# Mutating an antibody Fv against a YgiT-type zinc finger protein

The target was a bacterial YgiT-type zinc finger protein: MTKPCSKCKGEMSMQILDPFHGEEGDLKLSVQQMPSLICSQGHKRFIHIEFAAQLMDLMASPETFSSIPGAAKKGLFRKHYHCPGCDVELPASPTGRETLEVVADLSNAEPFKVVIEVPVFQCSGCGKVSIHSAEESGRLAFKATEHAYRSIDIHPT

The starting Fv, with its heavy (HC) and light (LC) chains each numbered sequentially, was: VH: QVQLKQSGAELMKPGASVKISCKATGYISRNDASEWVKQRPGHGLEWIGEILPRNGDTNYNEKFKGKATLTADTSSNTAYMQLSSLTSEDSAVYYCARSVLVWGWYSWKYVILFWGQGTSVTVSS VL: DIQLTQSPASLSASVGETVTITCRASGNEDIFIAWYQQKQGKSPQLLVYNNDILADGVPSRFSGSGSGTQYSLKINSLQPEDFGNYYCQHITISPSTFGGGTKLELK

The two are predicted to dock like this:
């Protein structure tokens, strides 16, 4: 027996969601095949109390972005980002996006995927791509995930 | 499942200090908070304060400012509470607990989900 | 600071009865609360959070409700294992104040 829906009190069943999306700044993400509890009126609930926060831990984790090198930060009062390899100042705006596929293997849940389009900066000197930092990308992904939760109106179990 | 193991009972003299440890095992979220709660016989539960182990930020119940000091060691997943200048009023069971972030109604809230077994502190007169 | 006043302070009831425990908040705004059960000699356990959401593994005979300044925990068809102490707690982005507690005793 599943818990009753906290809004309408109807029975809920576990279902796999259609892809849903979030954005923050130039970072975009798509949550694919996430399990959810859904009642007959379409109210969506996380499948357990820790679920939302576990996904946010993954999205904000520095390890999530570790495959893309971070820039060198310079400047006393304003941040200036330089290529970590050749020290040329990076473009002010992202030059593209790099796609990261993240497997979300959360406790007591079937694994699902988050596809993240991470804004990157290509060095004009050597052509390598970097992010500003894993911390900044994590902050963007955290906020983008919040927006994704809002876009489907999902709430606590 | 997170499990919280607290250090053992303490028998203390007035004016001393005591440090209680709380080791977490299981899934350890970067955004969990470590909570501390006092319970004297007949007085219910009193929230002492919290510490976010990731960055060391603390928030204290005003009643316990100056009495309790919260610290954490993320490398060992252990939180600590030190009680200073002990008096008989400090004799109690002290719980550590772990609060988790819950996304609900478009905002984050911390909810205490996991509790330690309690540490009895007795201050002799 | 938000103060929480629980009532009654103690309550005697029989197995099979339905009881309601209340938690009144100072202030005028809607708040979020959690409810905890503590059996004698044990640590507290979460029952309800965000006013009306049952924690995992909590029987459906428990329910939470409320808005504004008054919040309630209802226990339908009391079971022997339901006797003990119950506490409400104000929850925000940071847990804080507990209510004074309600002792539920077997009549």
């Amino acid at each position: 027996m599943t818990k009753p829906c906290s809004k309408c009190k109807g029975e809920m069943s576990m279902q796999i969601l259609d892809p849903f999306h979030g954005e923050e700044g130039d970072l975009k993400l798509s949550v694919q095949q996430m399990p959810s509890l859904i009642c007959s009126q379409g109210h969506k609930r996380f499948i357990h109390i820790e679920f939302a926060a576990q996904l946010m831990d993954l999205m904000a984790s520095p390890e999530t972005f570790s495959s893309i090198p971070g820039a060198a930060k310079k400047g006393l009062f304003r941040k200036h980002y330089h290529c970590p390899g050749c020290d040329v100042e990076l473009p002010a705006s992202p030059t593209g996006r790099e796609t990261l596929e993240v497997v979300a293997d959360l406790s007591n849940a079937e694994p699902f995927k988050v596809v993240i389009e991470v804004p990157v900066f290509q060095c004009s000197g050597c052509g390598k791509v970097s992010i500003h930092s894993a911390e900044e990308s994590g902050r963007l992904a955290f906020k983008a995930t919040e927006h994704a939760y809002r876009s489907i109106d999902i709430h606590p179990t | 499942q997170v499990q919280l193991k607290q250090s053992g009972a303490e028998l203390m003299k007035p004016g001393a200090s005591v440090k209680i440890s709380c080791k977490a095992t299981g899934y350890i979220s970067r955004n969990d908070a470590s909570e501390w709660v006092k319970q004297r016989p007949g007085h219910g539960l009193e929230w002492i304060g919290e510490i976010l182990p990731r960055n060391g930020d603390t928030n204290y119940n005003e009643k316990f400012k100056g009495k309790a000091t919260l610290t954490a060691d993320t490398s060992s997943n252990t939180a600590y509470m030190q009680l200073s200048s002990l008096t008989s009023e400090d004799s109690a069971v002290y719980y550590c607990a772990r609060s988790v972030l819950v996304w609900g109604w478009y905002s984050w809230k911390y909810v205490i989900l996991f509790w330690g077994q309690g540490t009895s502190v007795t201050v002799s007169s | 600071d938000i103060q929480l006043t629980q009532s009654p302070a103690s309550l005697s009831a029989s197995v099979g009865e339905t009881v309601t425990i209340t938690c009144r908040a100072s202030g005028n705004e809607d708040i979020f609360i959690a409810w905890y059960q503590q059996k004698q000699g044990k640590s507290p356990q979460l029952l309800v959070y965000n006013n009306d959401i049952l924690a995992d593994g909590v029987p459906s005979r428990f329910s939470g409700s409320g808005s504004g300044t008054q919040y309630s925990l209802k226990i339908n068809s009391l079971q022997p294992e339901d006797f003990g102490n119950y506490y409400c707690q104000h929850i925000t982005i940071s847990p804080s104040t507990f209510g004074g507690g309600t002792k539920l005793e077997l009549k």

Every structure and binding outcome described here was predicted by computer rather than measured.

## 1. HC W103V

HC Trp103, in CDR-H3, lay against the target's Phe46, Glu146, Tyr149 and Arg150. With valine there, predicted affinity decreased sharply, and the starting design remained the parent sequence. The mutant could not be placed reliably on the target. Valine was probably too small to replace the broad indole ring.

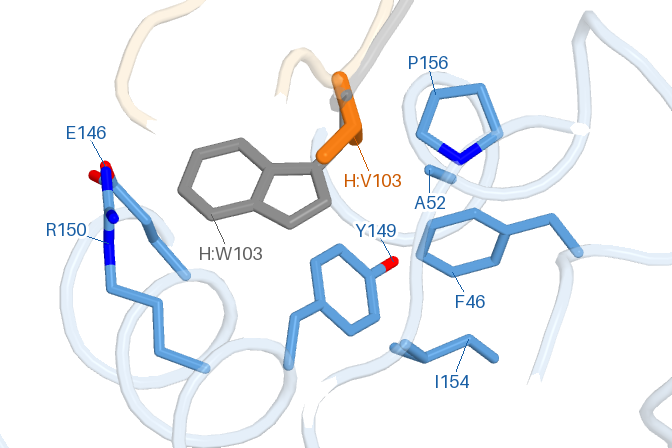
HC W103V (old side chain gray, new orange), with target residues including Phe46, Glu146, Tyr149 and Arg150 in blue. Throughout, dashed lines are the polar contacts of just the one model drawn; the text counts only contacts that most of the models share.

## 2. HC S29F and Y106H

HC Ser29 hydrogen-bonded to target Asp57, while HC Tyr106 touched target Arg150 and His155 and hydrogen-bonded to Asp153. The modelled interaction got much weaker, and both mutations were dropped. No trustworthy binding geometry emerged. Lost hydrogen bonds may have mattered, but neither mutation could be blamed individually.

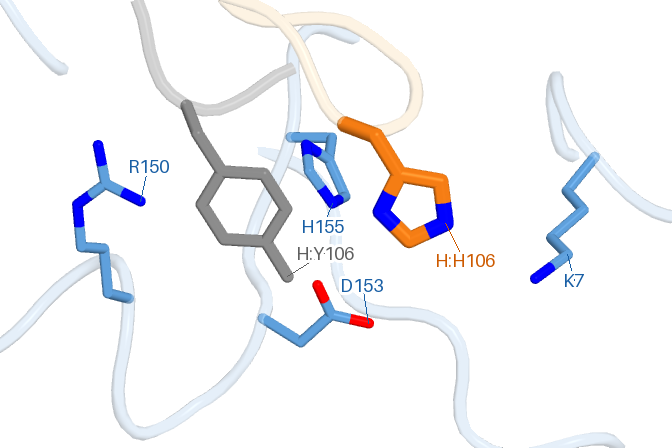
HC Y106H overlaid on the parent's pose, near target Arg150, Asp153 and His155.

## 3. HC G104A

HC Gly104 only grazed target His155 and Pro156. Predicted affinity increased with alanine, which entered the parent sequence. The added methyl group rested on Pro156, plausibly filling a small gap while restraining the loop.

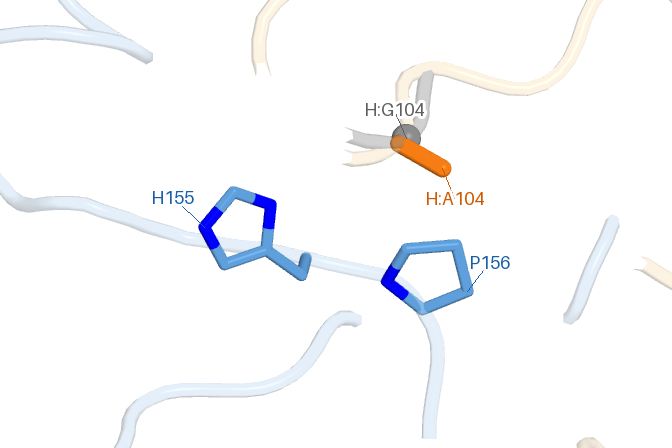
HC G104A beside target His155 and Pro156.

## 4. LC A55L

LC Ala55, in CDR-L2, made glancing contact with target Lys3. Leucine left predicted affinity essentially unchanged and was not adopted. It reached target Ile49, but that hydrophobic contact apparently added little.

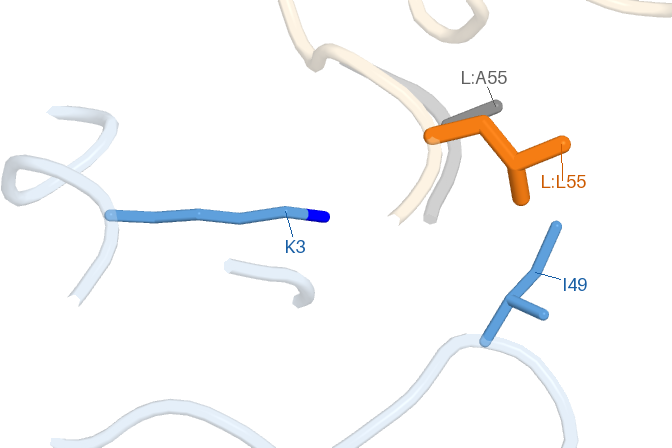
LC A55L with target Lys3 and Ile49.

## 5. HC L113R

In CDR-H3, HC Leu113 leaned on target Ile49 and Glu50. Arginine weakened the modelled interaction, so leucine stayed. Although arginine still touched Ile49 and formed a salt bridge with Glu50, HC Tyr27 lost contact with target Gln54. The ion pair may not have repaid the cost of placing a charge beside a hydrophobic surface.

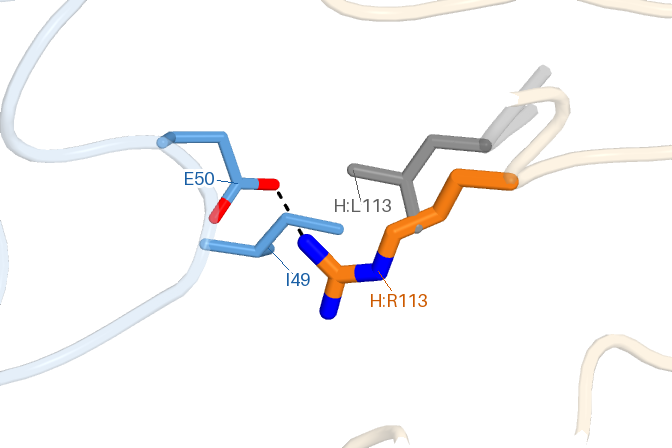
HC L113R next to target Ile49 and Glu50.

## 6. LC I53V, A55L and P95K

LC Ile53 touched target Ser6, Pro156 and Thr157, LC Ala55 brushed Lys3, and LC Pro95, in CDR-L3, had no consistent partner. Together, the mutations increased predicted affinity, and all three were carried forward.

LC Val53 retained the Pro156 and Thr157 contacts, LC Leu55 reached Ile49, and LC Lys95 remained unengaged. HC Arg30 picked up target Ser61, while HC Trp108 lost some packing. Since A55L alone had been neutral, the gain probably involved the other mutations, though the contacts did not explain it.

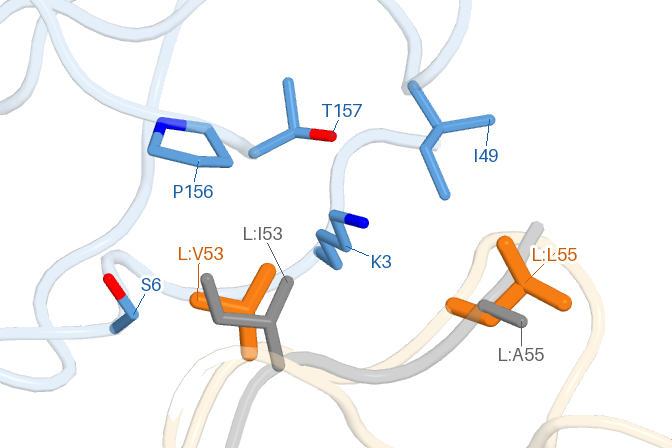
LC I53V and A55L among target Lys3, Ser6, Ile49, Pro156 and Thr157.

## 7. HC V100I and L101R, LC D30E

HC Val100 sat against target Ile49, HC Leu101 skimmed Ala53 and Phe142, and LC Asp30 made no lasting contact. The modelled interaction was about as strong as before, so the parent sequence stood.

HC Ile100 added contact with target Glu50, HC Arg101 formed a salt bridge with Asp57, and LC Glu30 found no partner. However, HC Arg30 let go of Asp57 and Ser61, so gains and losses may have cancelled.

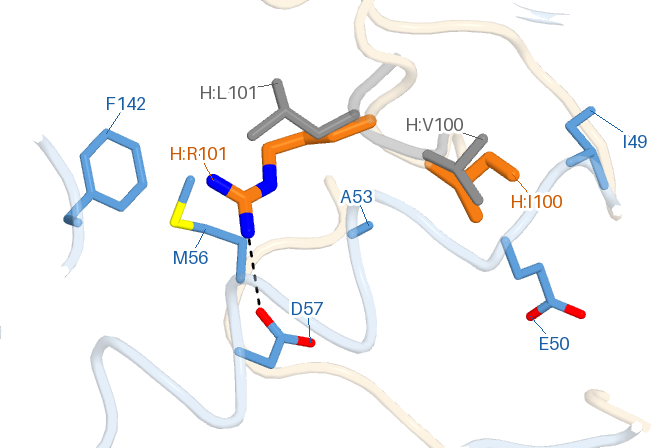
HC L101R and V100I with target Ile49, Glu50, Ala53, Asp57 and Phe142.

## 8. HC S29H and LC L55Y

HC Ser29, in CDR-H1, offered only its hydrogen bond to target Asp57, and LC Leu55 touched Ile49. The modelled interaction got stronger, making this mutant the parent sequence.

HC His29 hydrogen-bonded to target Glu50 and Asp57 and lay along their helix, against Ala53 and Gln54. LC Tyr55 kept the Ile49 contact. Histidine's polar ring was the likelier contributor, although it was not tested alone. The gain came despite HC Tyr27 losing Gln54 and HC Asn31 losing Asp57.

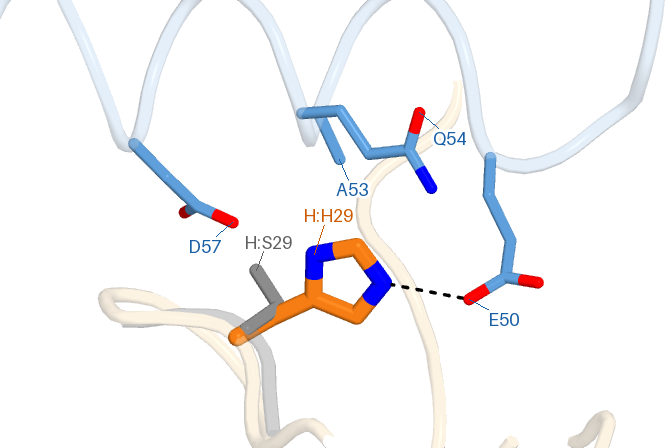
HC S29H alongside target Glu50, Ala53, Gln54 and Asp57.

## 9. HC Y27E, R30K and A104I

HC Tyr27 hydrogen-bonded to target Asp57, HC Arg30 stretched across Asp57, Ala60 and Ser61, and HC Ala104 met Pro156. Predicted affinity decreased greatly, and the mutant was discarded.

HC Glu27 instead bonded to target Ser107, HC Lys30 paired with Glu63, and HC Ile104 stayed on Pro156. HC His29 lost Glu50 and Ala53, suggesting that the combination disturbed how CDR-H1 sat on the acidic helix.

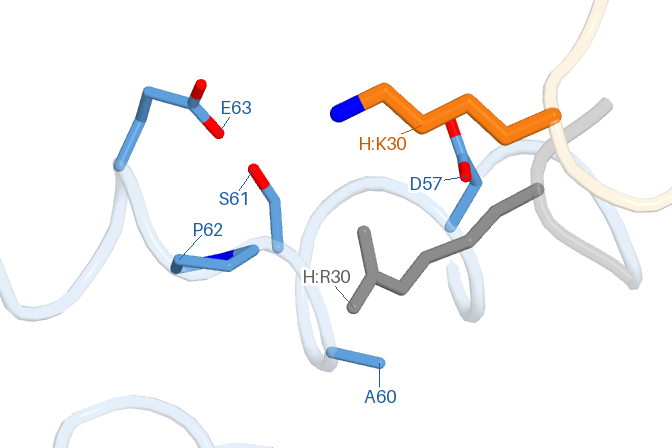
HC R30K near target Asp57, Ala60, Ser61 and Glu63.

## 10. HC V100I and LC Y55L

Both HC Val100 and LC Tyr55 contacted target Ile49, with the valine also touching Glu50. Predicted affinity held steady, and the parent sequence was retained. The replacements kept those partners, although HC Val102 lost Ile49. Both sites seemed to tolerate modest variation in hydrophobic shape.

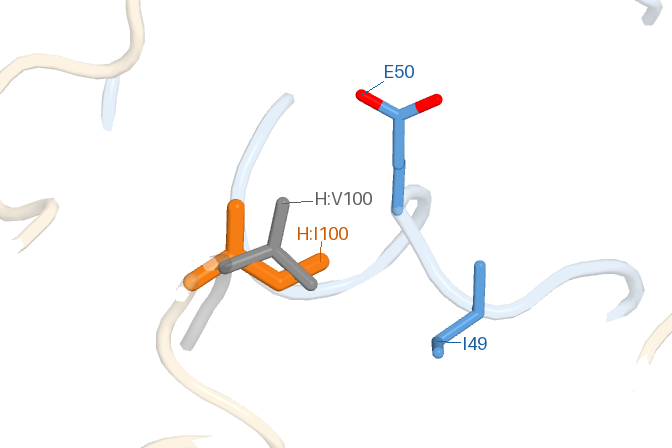
HC V100I beside target Ile49 and Glu50.

## 11. HC L101R

HC Leu101 only just reached target Ile49 and Ala53. Arginine on its own decreased predicted affinity and was rejected. It rested on target Phe142 without the Asp57 salt bridge seen in mutant 7, perhaps leaving its charge uncompensated in this parent sequence.

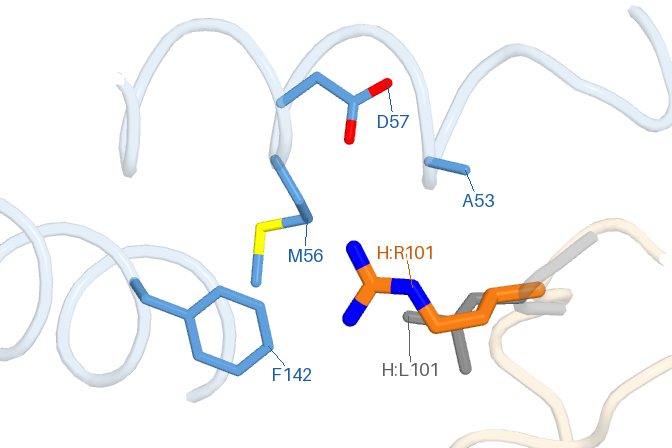
HC L101R with target Ala53, Met56, Asp57 and Phe142.

## 12. HC R54K

HC Arg54, in CDR-H2, had no persistent contact with the target. Swapping it made no appreciable difference to the modelled interaction, and arginine stayed. Lysine preserved the charge and likewise found no partner, which probably explained the result.

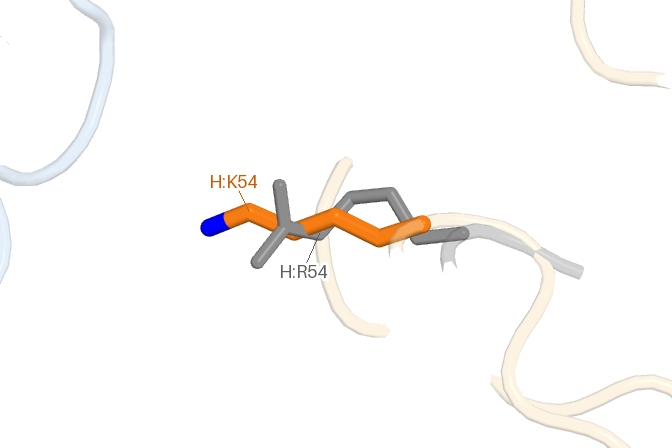
HC R54K, with no target residue near enough to show.

## 13. HC H29F and W105G

HC His29 bridged target Glu50 and Asp57, while HC Trp105 held His155 through packing and a backbone hydrogen bond. The modelled interaction got weaker, and neither mutation was kept.

HC Phe29, whose ring lacked hydrogen-bonding groups, made no stable contact, and HC Gly105 scarcely reached the target. HC Tyr27 and Arg30 also lost Asp57, although HC Arg98 gained a salt bridge to Glu50. Either mutation could have caused the decline.

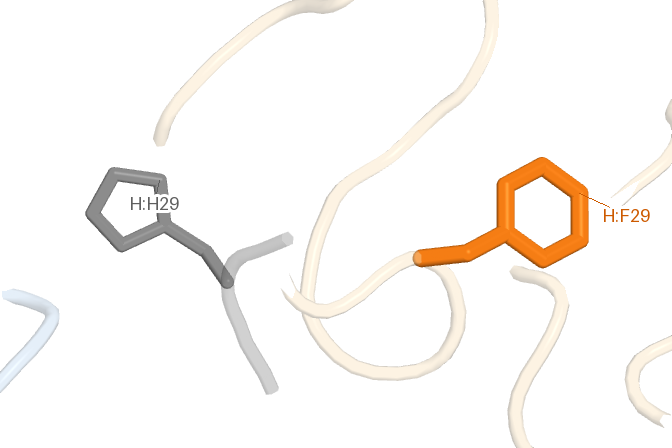
HC H29F, with the parent overlaid on the mutant's pose and no target residue within drawing range.

## 14. HC V100I and K109V

HC Val100 touched target Ile49 and Glu50, whereas HC Lys109, further along CDR-H3, had no regular partner. Predicted affinity stayed level, leaving the parent sequence in place. HC Ile100 kept the same neighbours, and HC Val109 gained none. HC Trp103 added a hydrogen bond to the backbone of target Ile154, possibly offset by HC Ala104 leaving Pro156.

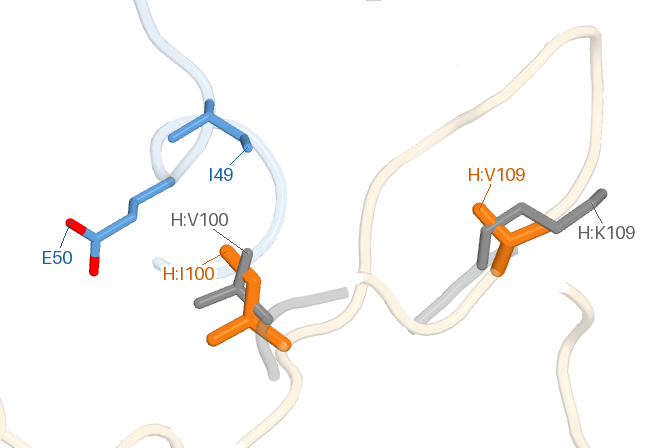
HC V100I and K109V, shown with target Ile49 and Glu50.

## 15. HC Y27F and V102T

HC Tyr27 hydrogen-bonded to target Asp57, and HC Val102 nestled against Ile49 and Pro156. A large decrease in predicted affinity followed, and the mutant was set aside.

HC Phe27 merely brushed target Gln54, HC Thr102 hardly reached Pro156, and HC His29 lost Ala53 and Asp57. Removing a hydroxyl from a polar site and adding one to a hydrophobic site could both have hurt, but their effects were not separated.

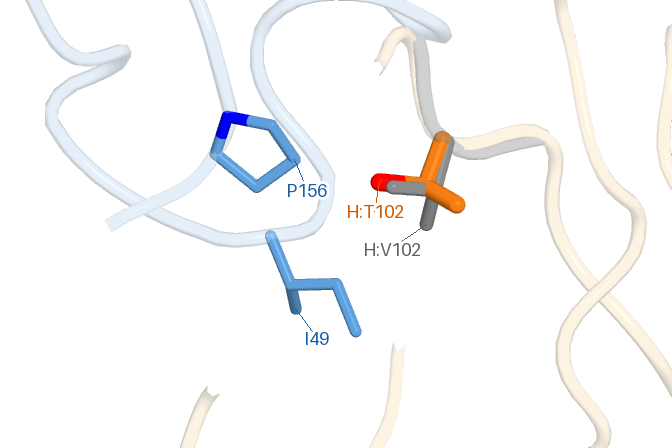
HC V102T near target Ile49 and Pro156.

## What the predictions favored

Mutant 8 was the best overall, with far higher predicted affinity than the starting design. It carried HC S29H and G104A, plus LC I53V, A55Y and P95K.

Its sequence was: VH: QVQLKQSGAELMKPGASVKISCKATGYIHRNDASEWVKQRPGHGLEWIGEILPRNGDTNYNEKFKGKATLTADTSSNTAYMQLSSLTSEDSAVYYCARSVLVWAWYSWKYVILFWGQGTSVTVSS VL: DIQLTQSPASLSASVGETVTITCRASGNEDIFIAWYQQKQGKSPQLLVYNNDVLYDGVPSRFSGSGSGTQYSLKINSLQPEDFGNYYCQHITISKSTFGGGTKLELK

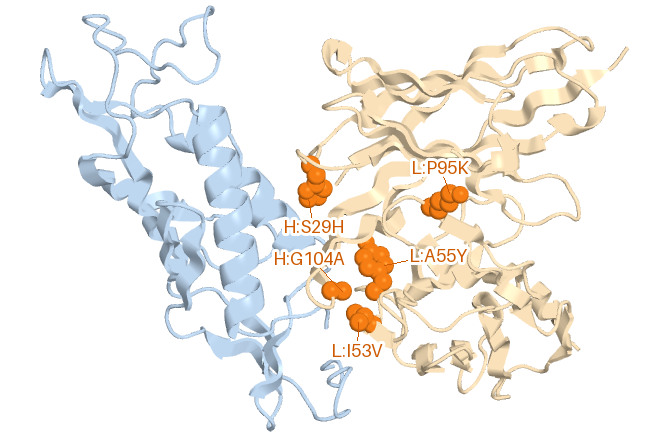
The final complex, with the target pale blue, the binder pale orange and side chains differing from the start as orange spheres.

Along the target's Glu50–Asp57 helical face, the predictions favored hydrogen-bonding rings at HC His29 and Tyr27, flanked by HC Arg30, though this evidence came from combined mutations. Around target Ile49 and Pro156, they favored nonpolar side chains: HC Val102, Ala104 and Leu113. Large aromatics covered the stretch from target Phe142 to His155, with the clearest case for HC Trp103, alongside HC Trp105, Tyr106 and Trp108. LC Tyr49 added packing, and LC Asp56 paired with target Lys3.

The predictions argued against shrinking those HC aromatics, putting arginine at HC 101 or 113, and combinations that stripped hydrogen-bonding groups from CDR-H1. A new salt bridge was not enough to raise predicted affinity in mutants that also lost existing contacts.